Side-chain replacements in a nanobody against a DUF3471 domain

The target is a DUF3471 domain-containing protein from Bacteroidota.

Target sequence: MQKYAGMYDLGGTPIKIFIKENKTLFAFVPGQPEYELVPVEKDKFSIKVLNGYSLKFEVNADGKVSEVMFVQPNGNFKAKKN

Starting nanobody, numbered sequentially like the target: EVQLVESGGGLVQPGGSLRLSCAASGSISNVYLMAWYRQAPGKGRELVAGIQRSGSTNYADSVKGRFTISRDNAKNTLYLQMNSLRPEDTAVYYCAFMEPSPRKPLGIWYWGQGTLVTVSS

The two are predicted to dock like this:
Amino acid sequence: MQKYAGMYDLGGTPIKIFIKENKTLFAFVPGQPEYELVPVEKDKFSIKVLNGYSLKFEVNADGKVSEVMFVQPNGNFKAKKN
Amino acid sequence: EVQLVESGGGLVQPGGSLRLSCAASGSISNVYLMAWYRQAPGKGRELVAGIQRSGSTNYADSVKGRFTISRDNAKNTLYLQMNSLRPEDTAVYYCAFMEPSPRKPLGIWYWGQGTLVTVSS
């Protein structure tokens, strides 16, 4: 859980992945509400309010997260971890 | 481009009911999600309920079984039926619409000005 938290960059847009009380992951994109993330499989989370939207984290051989991909009906968006 | 106006807030006793309405105007053809959020004093804005274009619904655990989200597409109106109200439901309630963006993750959000719900004896 902790390995996913941090700041990510999508073409200059900062994206924050963070943990709230009860060890729940959230995503914040500037100008948008906080999104609750729900685990669905290893390194993959759905967005509670948005069916068909998910986040897939890429984990390096050393076990560290390198990027996140937003998978949604209108395409994919990749953000690199800072 | 989308304008949202909430109504139906007010003062109600614990155990009572209120029905919130959200009138939408402007271009709504691309709206993917219609939702209610709320913000209590000193707290962040939180999801209460959402309904997607498909009709799929989602509720915060704290309101499940007591609140019902619905919509009337002919009137471009979103509703929230709130039953068995508790003092902790006291908040400003916001109507929110989201449409997908081709240039950024998730979407573009539109918000109403909010309507106050006070649950108190």

The structures and binding outcomes described here are all predictions, with no laboratory measurement behind them.

1. The first candidate, L33Y/K104I, is predicted to be advantageous. In CDR1, Y33 covers target V49 and L50 as leucine did, while CDR3 residue 104 remains at the fringe, brushing target Q32 and F77. Nanobody Q52 gains a hydrogen bond to the target V49 backbone and P100 meets target N74, although nanobody L47 and N58 lose contacts. The broader ring may suit the nonpolar patch, but neither replacement can be credited alone. This candidate becomes the parent.

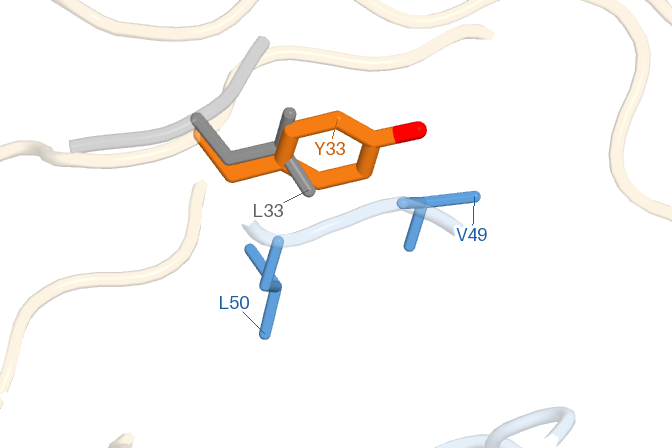
L33Y beside target V49 and L50, with the old side chain gray, the new one orange and target residues blue. Only one of the repeated predictions is pictured each time, with dashes for its possible hydrogen bonds; only those that persist from model to model count as bonds in the text.

2. S101P/P105N, both in CDR3, is predicted to be severely damaging. In the parent, the S101 backbone hydrogen-bonds to target N74, and P105 nestles among target L10, V29, F70 and F77. The candidate has no reliable docked model, so its contacts cannot be read. Moving a proline could reshape the loop, and asparagine is a poor chemical match for a hydrophobic pocket.

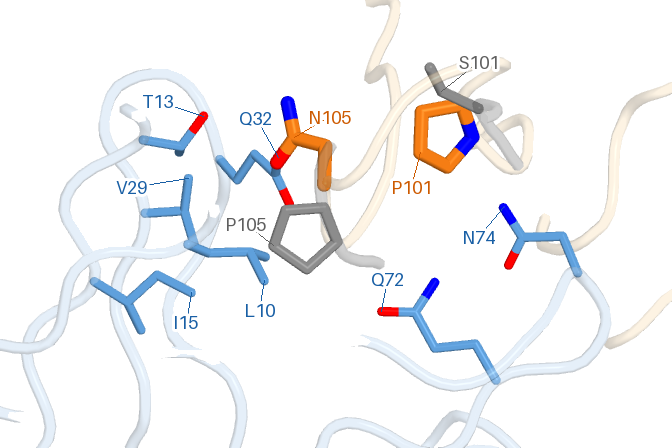
S101P/P105N with target residues including L10, V29, Q32 and N74.

3. For P105N alone, the prediction is again heavy damage. The proline's packing against target L10, V29, F70 and F77 disappears, along with its backbone hydrogen bond to target Q32. Asparagine offers only a backbone bond to target Q72. This replacement is thus enough to cause a large predicted loss without S101P, probably because the pocket loses its nonpolar filling.

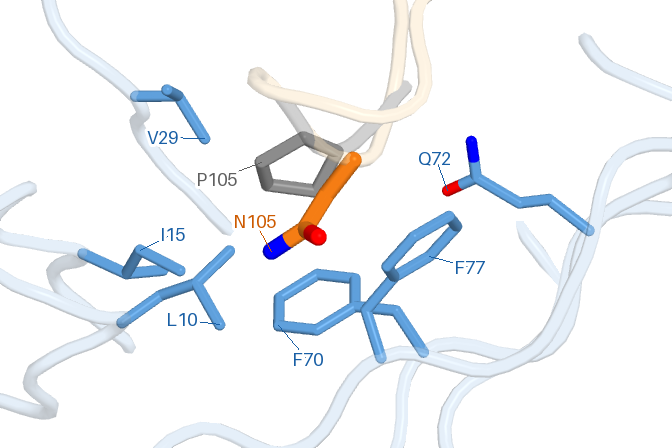
P105N among target L10, V29, F70, Q72 and F77.

4. I104Y/G107L is predicted to be highly damaging, and no dependable pose emerges. The parent's I104 only grazes the target, whereas its G107 makes a backbone hydrogen bond to target Q32. Leucine may crowd that close approach, although the tyrosine could also contribute.

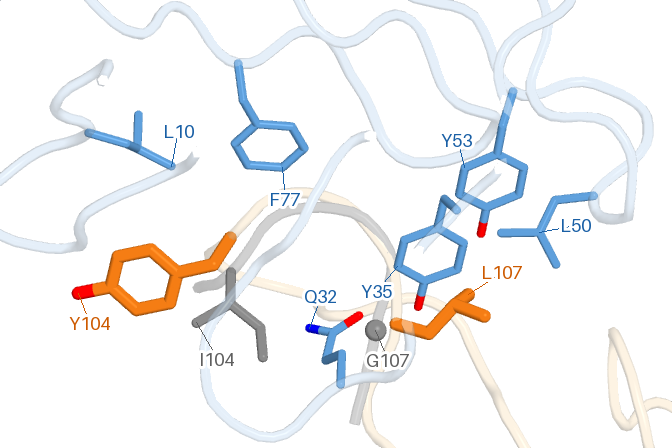
I104Y/G107L near target Q32, Y35, Y53 and F77.

5. Combining Y33W/P105L is predicted to do major damage. W33 still lies on target V49 and L50, and L105 keeps the proline's contacts while also reaching target I15. Elsewhere, nanobody Q52 loses its packing on target L50 and its bond to the N51 backbone, and nanobody P100 leaves target N74. The larger side chains may fit locally at the cost of displacing their neighbors.

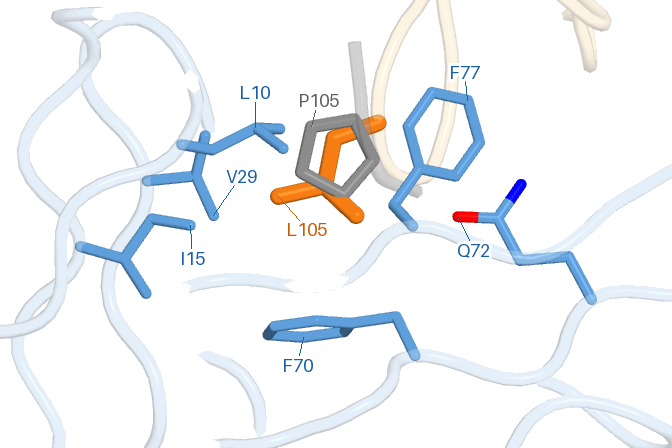
P105L among target L10, I15, V29, F70 and F77.

6. The small replacement G107S is predicted to be very damaging. The backbone bond to target Q32 survives, but surrounding CDR3 contacts shift: P105 trades target V29 for I15, L106 leaves target I47, and W109 loses a hydrogen bond to target Q32. Glycine needs little room and permits unusual backbone angles, and either property could matter here.

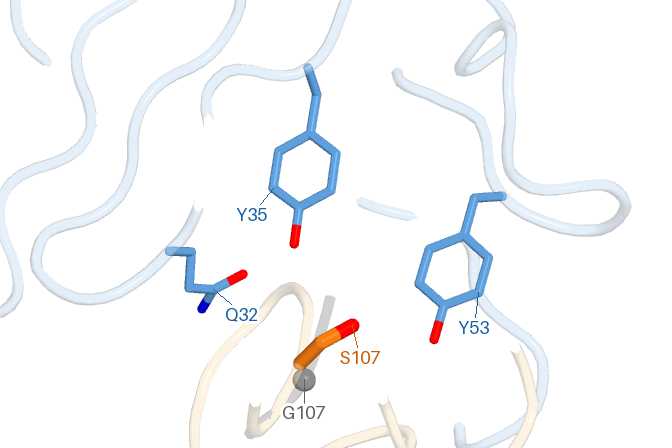
G107S beside target Q32, Y35 and Y53.

7. P105I is predicted to be strongly damaging. Isoleucine touches the same hydrophobic target residues as proline and retains the backbone bond to target Q32, yet nanobody P100 and L106 lose their contacts with target N74 and I47, respectively. Since asparagine and isoleucine both fare badly on their own, hydrophobicity seems insufficient. The proline ring probably also holds CDR3 in shape.

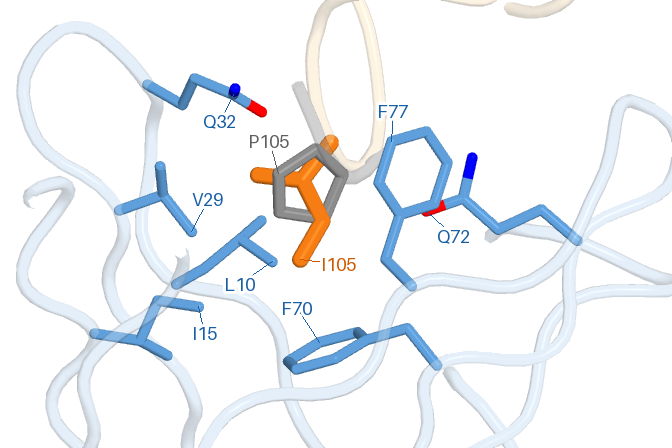
P105I with target L10, V29, Q32, F70 and F77.

8. Shortening a CDR2 side chain with Q52N is predicted to be damaging. Glutamine hydrogen-bonds to the backbone of target V49 and N51 and rests against L50 and N51. Asparagine has the same amide but only skims target N51, suggesting that it is too short to engage this loop.

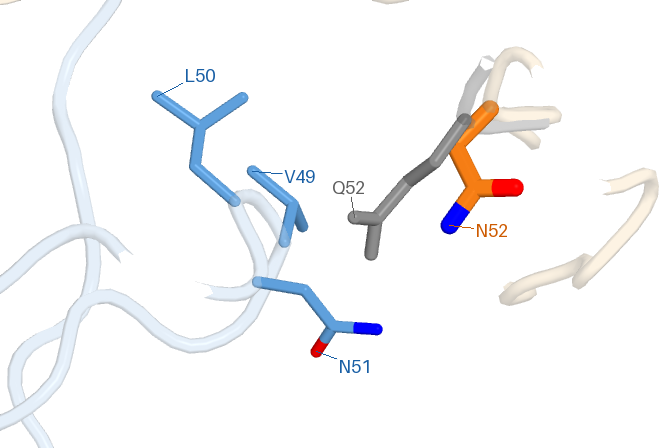
Q52N facing target V49, L50 and N51.

9. L106V, in CDR3, is predicted to be advantageous. Valine keeps the packing on target Y35 and F70 and the backbone bond to target Q72. It gives up contact with target I47 and, in this model, Y53, while nanobody W109 loses its bond to target Q32. These losses do not explain the gain, though a compact, beta-branched residue might steady the loop. The candidate is the new parent.

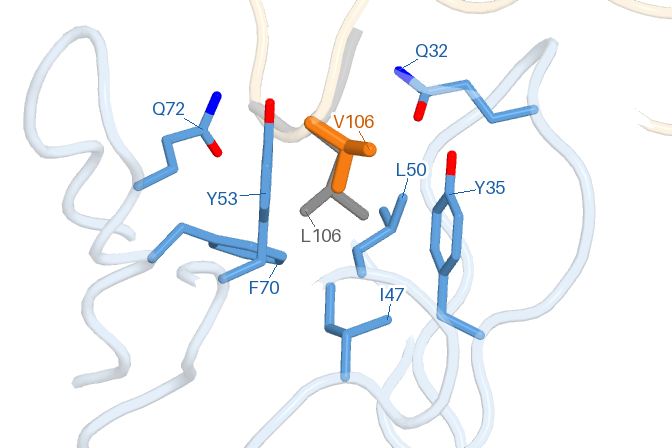
L106V among target Y35, I47, Y53, F70 and Q72.

10. Substantial damage is predicted for W109L. The CDR3 tryptophan spans target Q32, P33 and Y35 and hydrogen-bonds to Y35. Leucine still meets Q32 and P33 but loses Y35 altogether, and nanobody framework residue W111 parts from target P33. The site appears to need the breadth of the indole ring, and perhaps its hydrogen-bond donor.

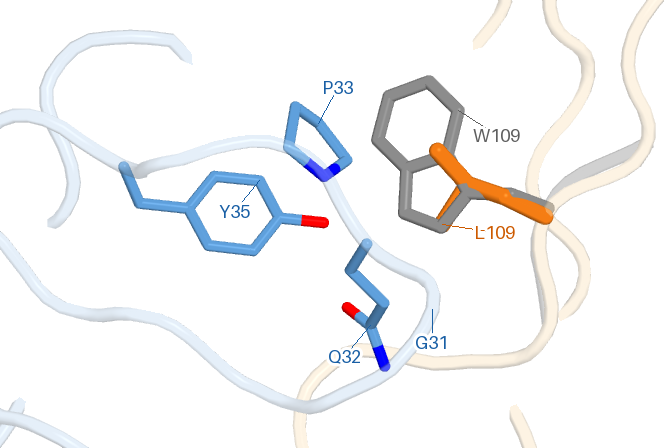
W109L next to target G31, Q32, P33 and Y35.

11. V106T/G107H is predicted to be severely damaging, leaving no trustworthy pose. Threonine puts a hydroxyl where valine met the target's aromatic Y35 and F70, and histidine adds a ring where glycine approached target Q32. The result with G107S makes the histidine a likely culprit, but the threonine's share is unknown.

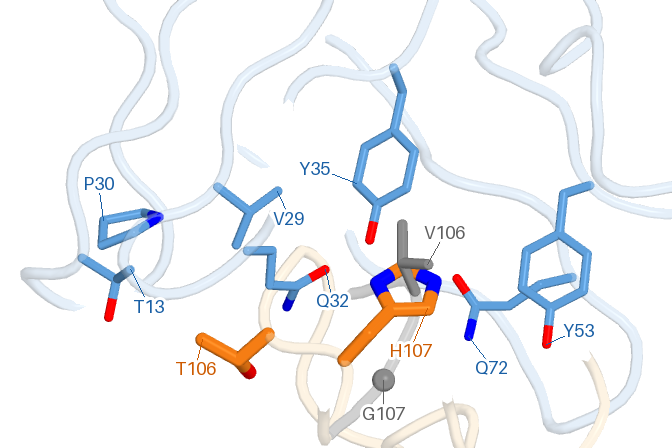
V106T/G107H laid onto the parent's pose, near target Q32, Y35, Y53 and Q72.

12. On its own, Y33W is predicted to be damaging. Tryptophan contacts target V49 and L50 just as tyrosine does, so the extra bulk finds no new partner, and nanobody Q52 loses its bond to the target V49 backbone. Q52 also lost contacts in candidate 5, which suggests that a tryptophan here disturbs this neighbor.

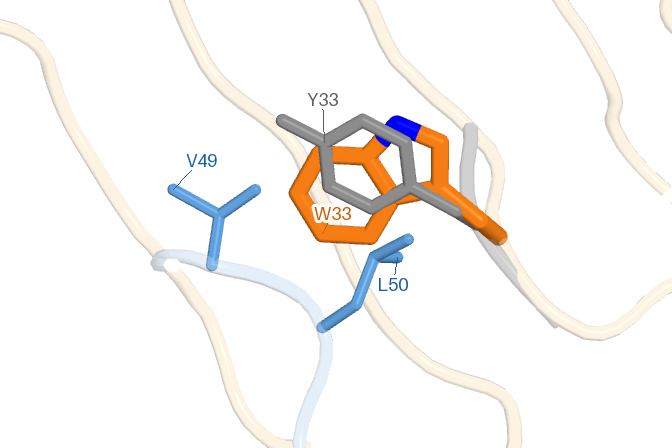
Y33W against target V49 and L50.

13. The prediction for M98Y, in CDR3, is that it is damaging. Tyrosine preserves methionine's contact with target L50 and adds packing and a hydrogen bond with target Y53. However, nanobody Q52 loses its hold on target L50 and the N51 backbone. The rigid ring seems to cost more next door than it gains for itself.

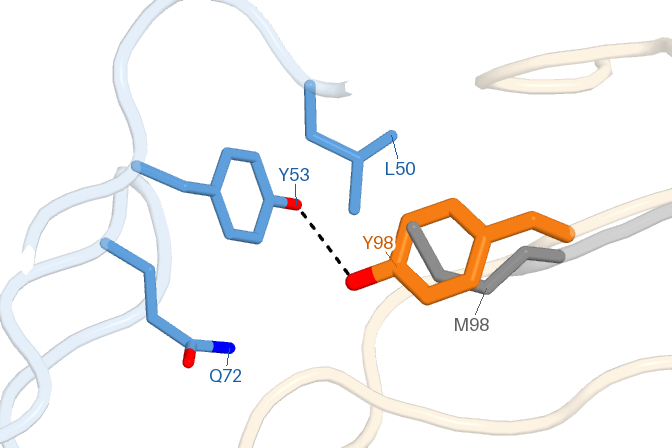
M98Y near target L50, Y53 and Q72.

14. Y32K/Q52E is predicted to be tolerated, with no clear change from the parent. In CDR1, K32 largely gives up tyrosine's packing on target Y53, which nanobody M98 now touches, and nanobody P100 leaves target N74. E52 loses the bond to the target V49 backbone but keeps the other glutamine contacts and adds a hydrogen bond to target N51. Gains and losses may cancel, and the parent is retained.

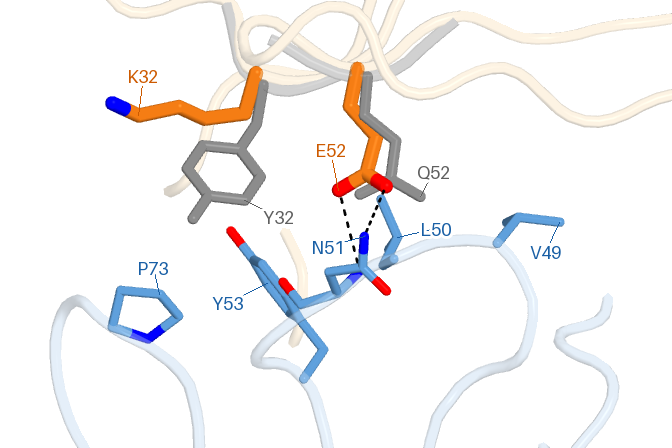
Y32K/Q52E with target V49, L50, N51, Y53 and P73.

15. S56G/G107R is predicted to be deeply damaging and yields no reliable complex. In the parent, S56 of CDR2 makes only glancing contact with target N51, while G107 bonds to target Q32. A long, charged arginine in place of that glycine is the more plausible cause, although the pair is not separated.

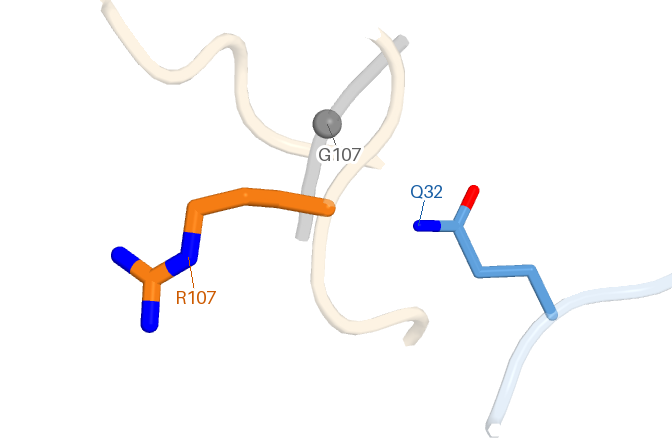
G107R beside target Q32.

16. Y32V/E99K is predicted to be advantageous. Valine only brushes target Y53, against which tyrosine packed, and CDR3 residue 99 has no persistent target contact as either glutamate or lysine. The contacts do not account for the improvement, which might come from loop shape or the charge reversal. Both replacements pass into the parent.

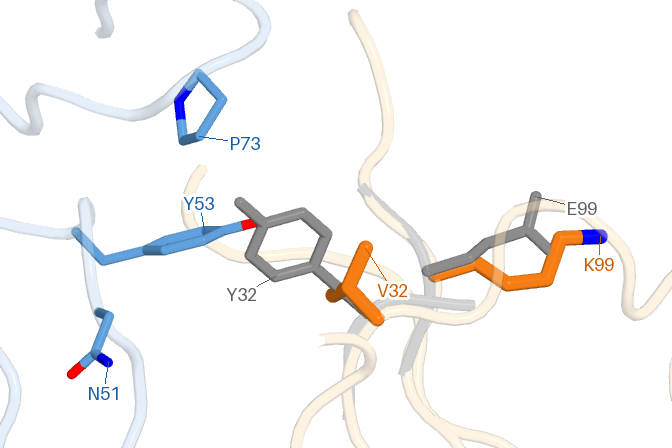
Y32V/E99K near target N51, Y53 and P73.

17. Q52R/G107A is predicted to be damaging. Arginine bonds to the backbone of target K48 and V49, but gives up glutamine's bond to the N51 backbone and its packing on L50. A107 retains the backbone bond to target Q32. Either the shifted CDR2 contacts or the added methyl group could be responsible, so the parent stands.

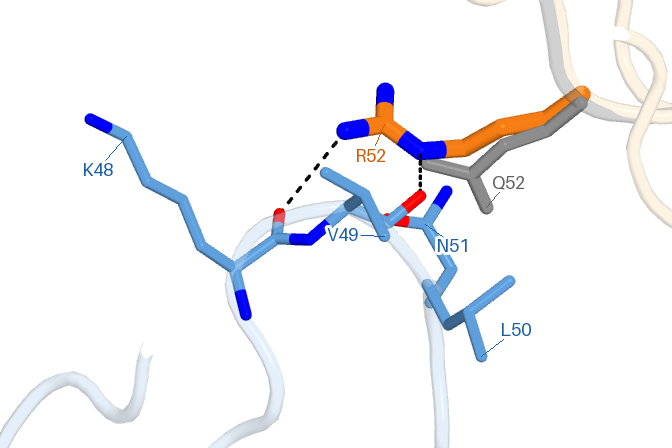
Q52R along target K48, V49, L50 and N51.

18. With P102L/G107A, the predicted damage is severe. Nanobody residue 102 remains loosely beside target N74 and F77, and A107 still bonds to target Q32, so the contacts offer no explanation. Replacing both a proline and a glycine may alter the conformation that CDR3 prefers.

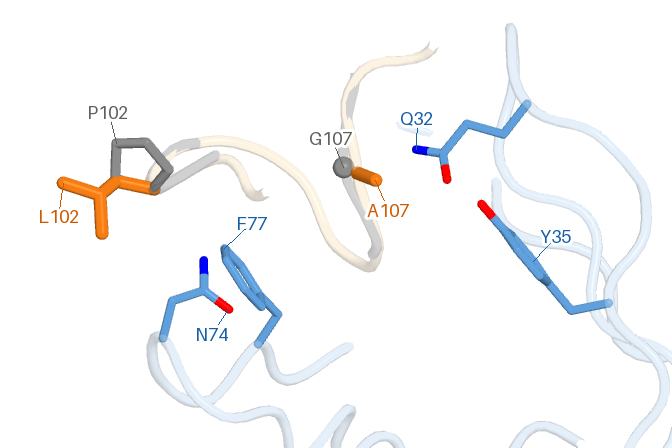
P102L/G107A with target Q32, Y35, N74 and F77.

19. Y33L/Q52E is predicted to be tolerated, about level with the parent. The restored leucine covers target V49 and L50, and E52 again trades the bond to the V49 backbone for another to target N51. Nanobody L47 regains target V49, while S56 and N58 hydrogen-bond to target N51 and the K48 backbone, respectively. This looks like an equivalent way of holding the same loop, and it is not carried forward.

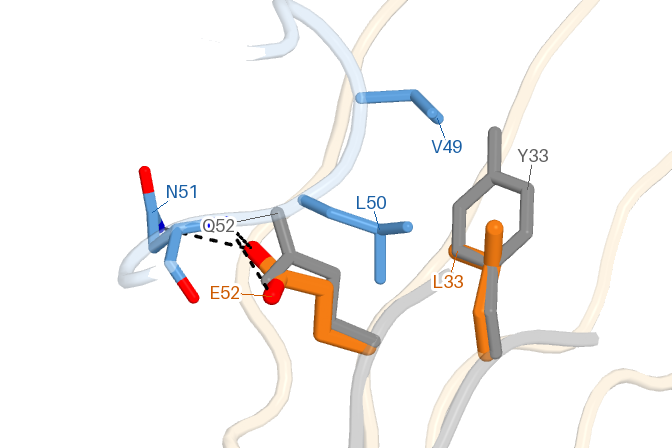
Y33L/Q52E facing target V49, L50 and N51.

The best design is candidate 16, which carries Y32V/L33Y/E99K/K104I/L106V. It has a confidently modelled interface and is predicted to bind much better than the starting nanobody.

Final sequence: EVQLVESGGGLVQPGGSLRLSCAASGSISNVVYMAWYRQAPGKGRELVAGIQRSGSTNYADSVKGRFTISRDNAKNTLYLQMNSLRPEDTAVYYCAFMKPSPRIPVGIWYWGQGTLVTVSS

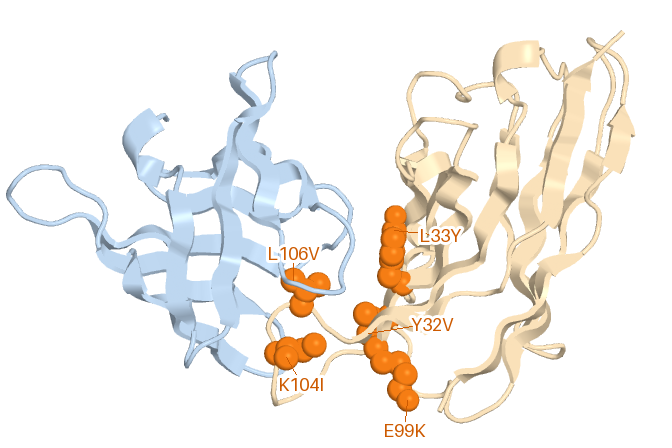
The final complex, with the target pale blue, the nanobody pale orange and side chains that differ from the start as orange spheres.

The predictions favor a binder whose CDR3 fits the target's hydrophobic strands closely. They call for proline at nanobody position 105, against target L10, V29, F70 and F77, and a compact nonpolar residue at 106, preferably valine, against target Y35 and F70. Glycine is favored at 107 beside target Q32, and tryptophan at 109 across target Q32, P33 and Y35. Backbone hydrogen bonds to target Q32, Q72 and N74 support this arrangement, as do nanobody Y37 and W111 on target P33.

At the target's V49–N51 loop, the models favor tyrosine or leucine at nanobody position 33, methionine at 98, and a polar side chain of glutamine's length at 52. Glutamate there is tolerated in the pairs tried. Nanobody positions 32, 99 and 104 make little or no contact in the final model and appear more open to change, though their individual effects are unresolved. The predictions argue against replacing the nanobody's P105 or G107, shrinking its Q52 or W109, or adding bulk at 33 or 98, where a larger ring can cost a neighbor its contacts.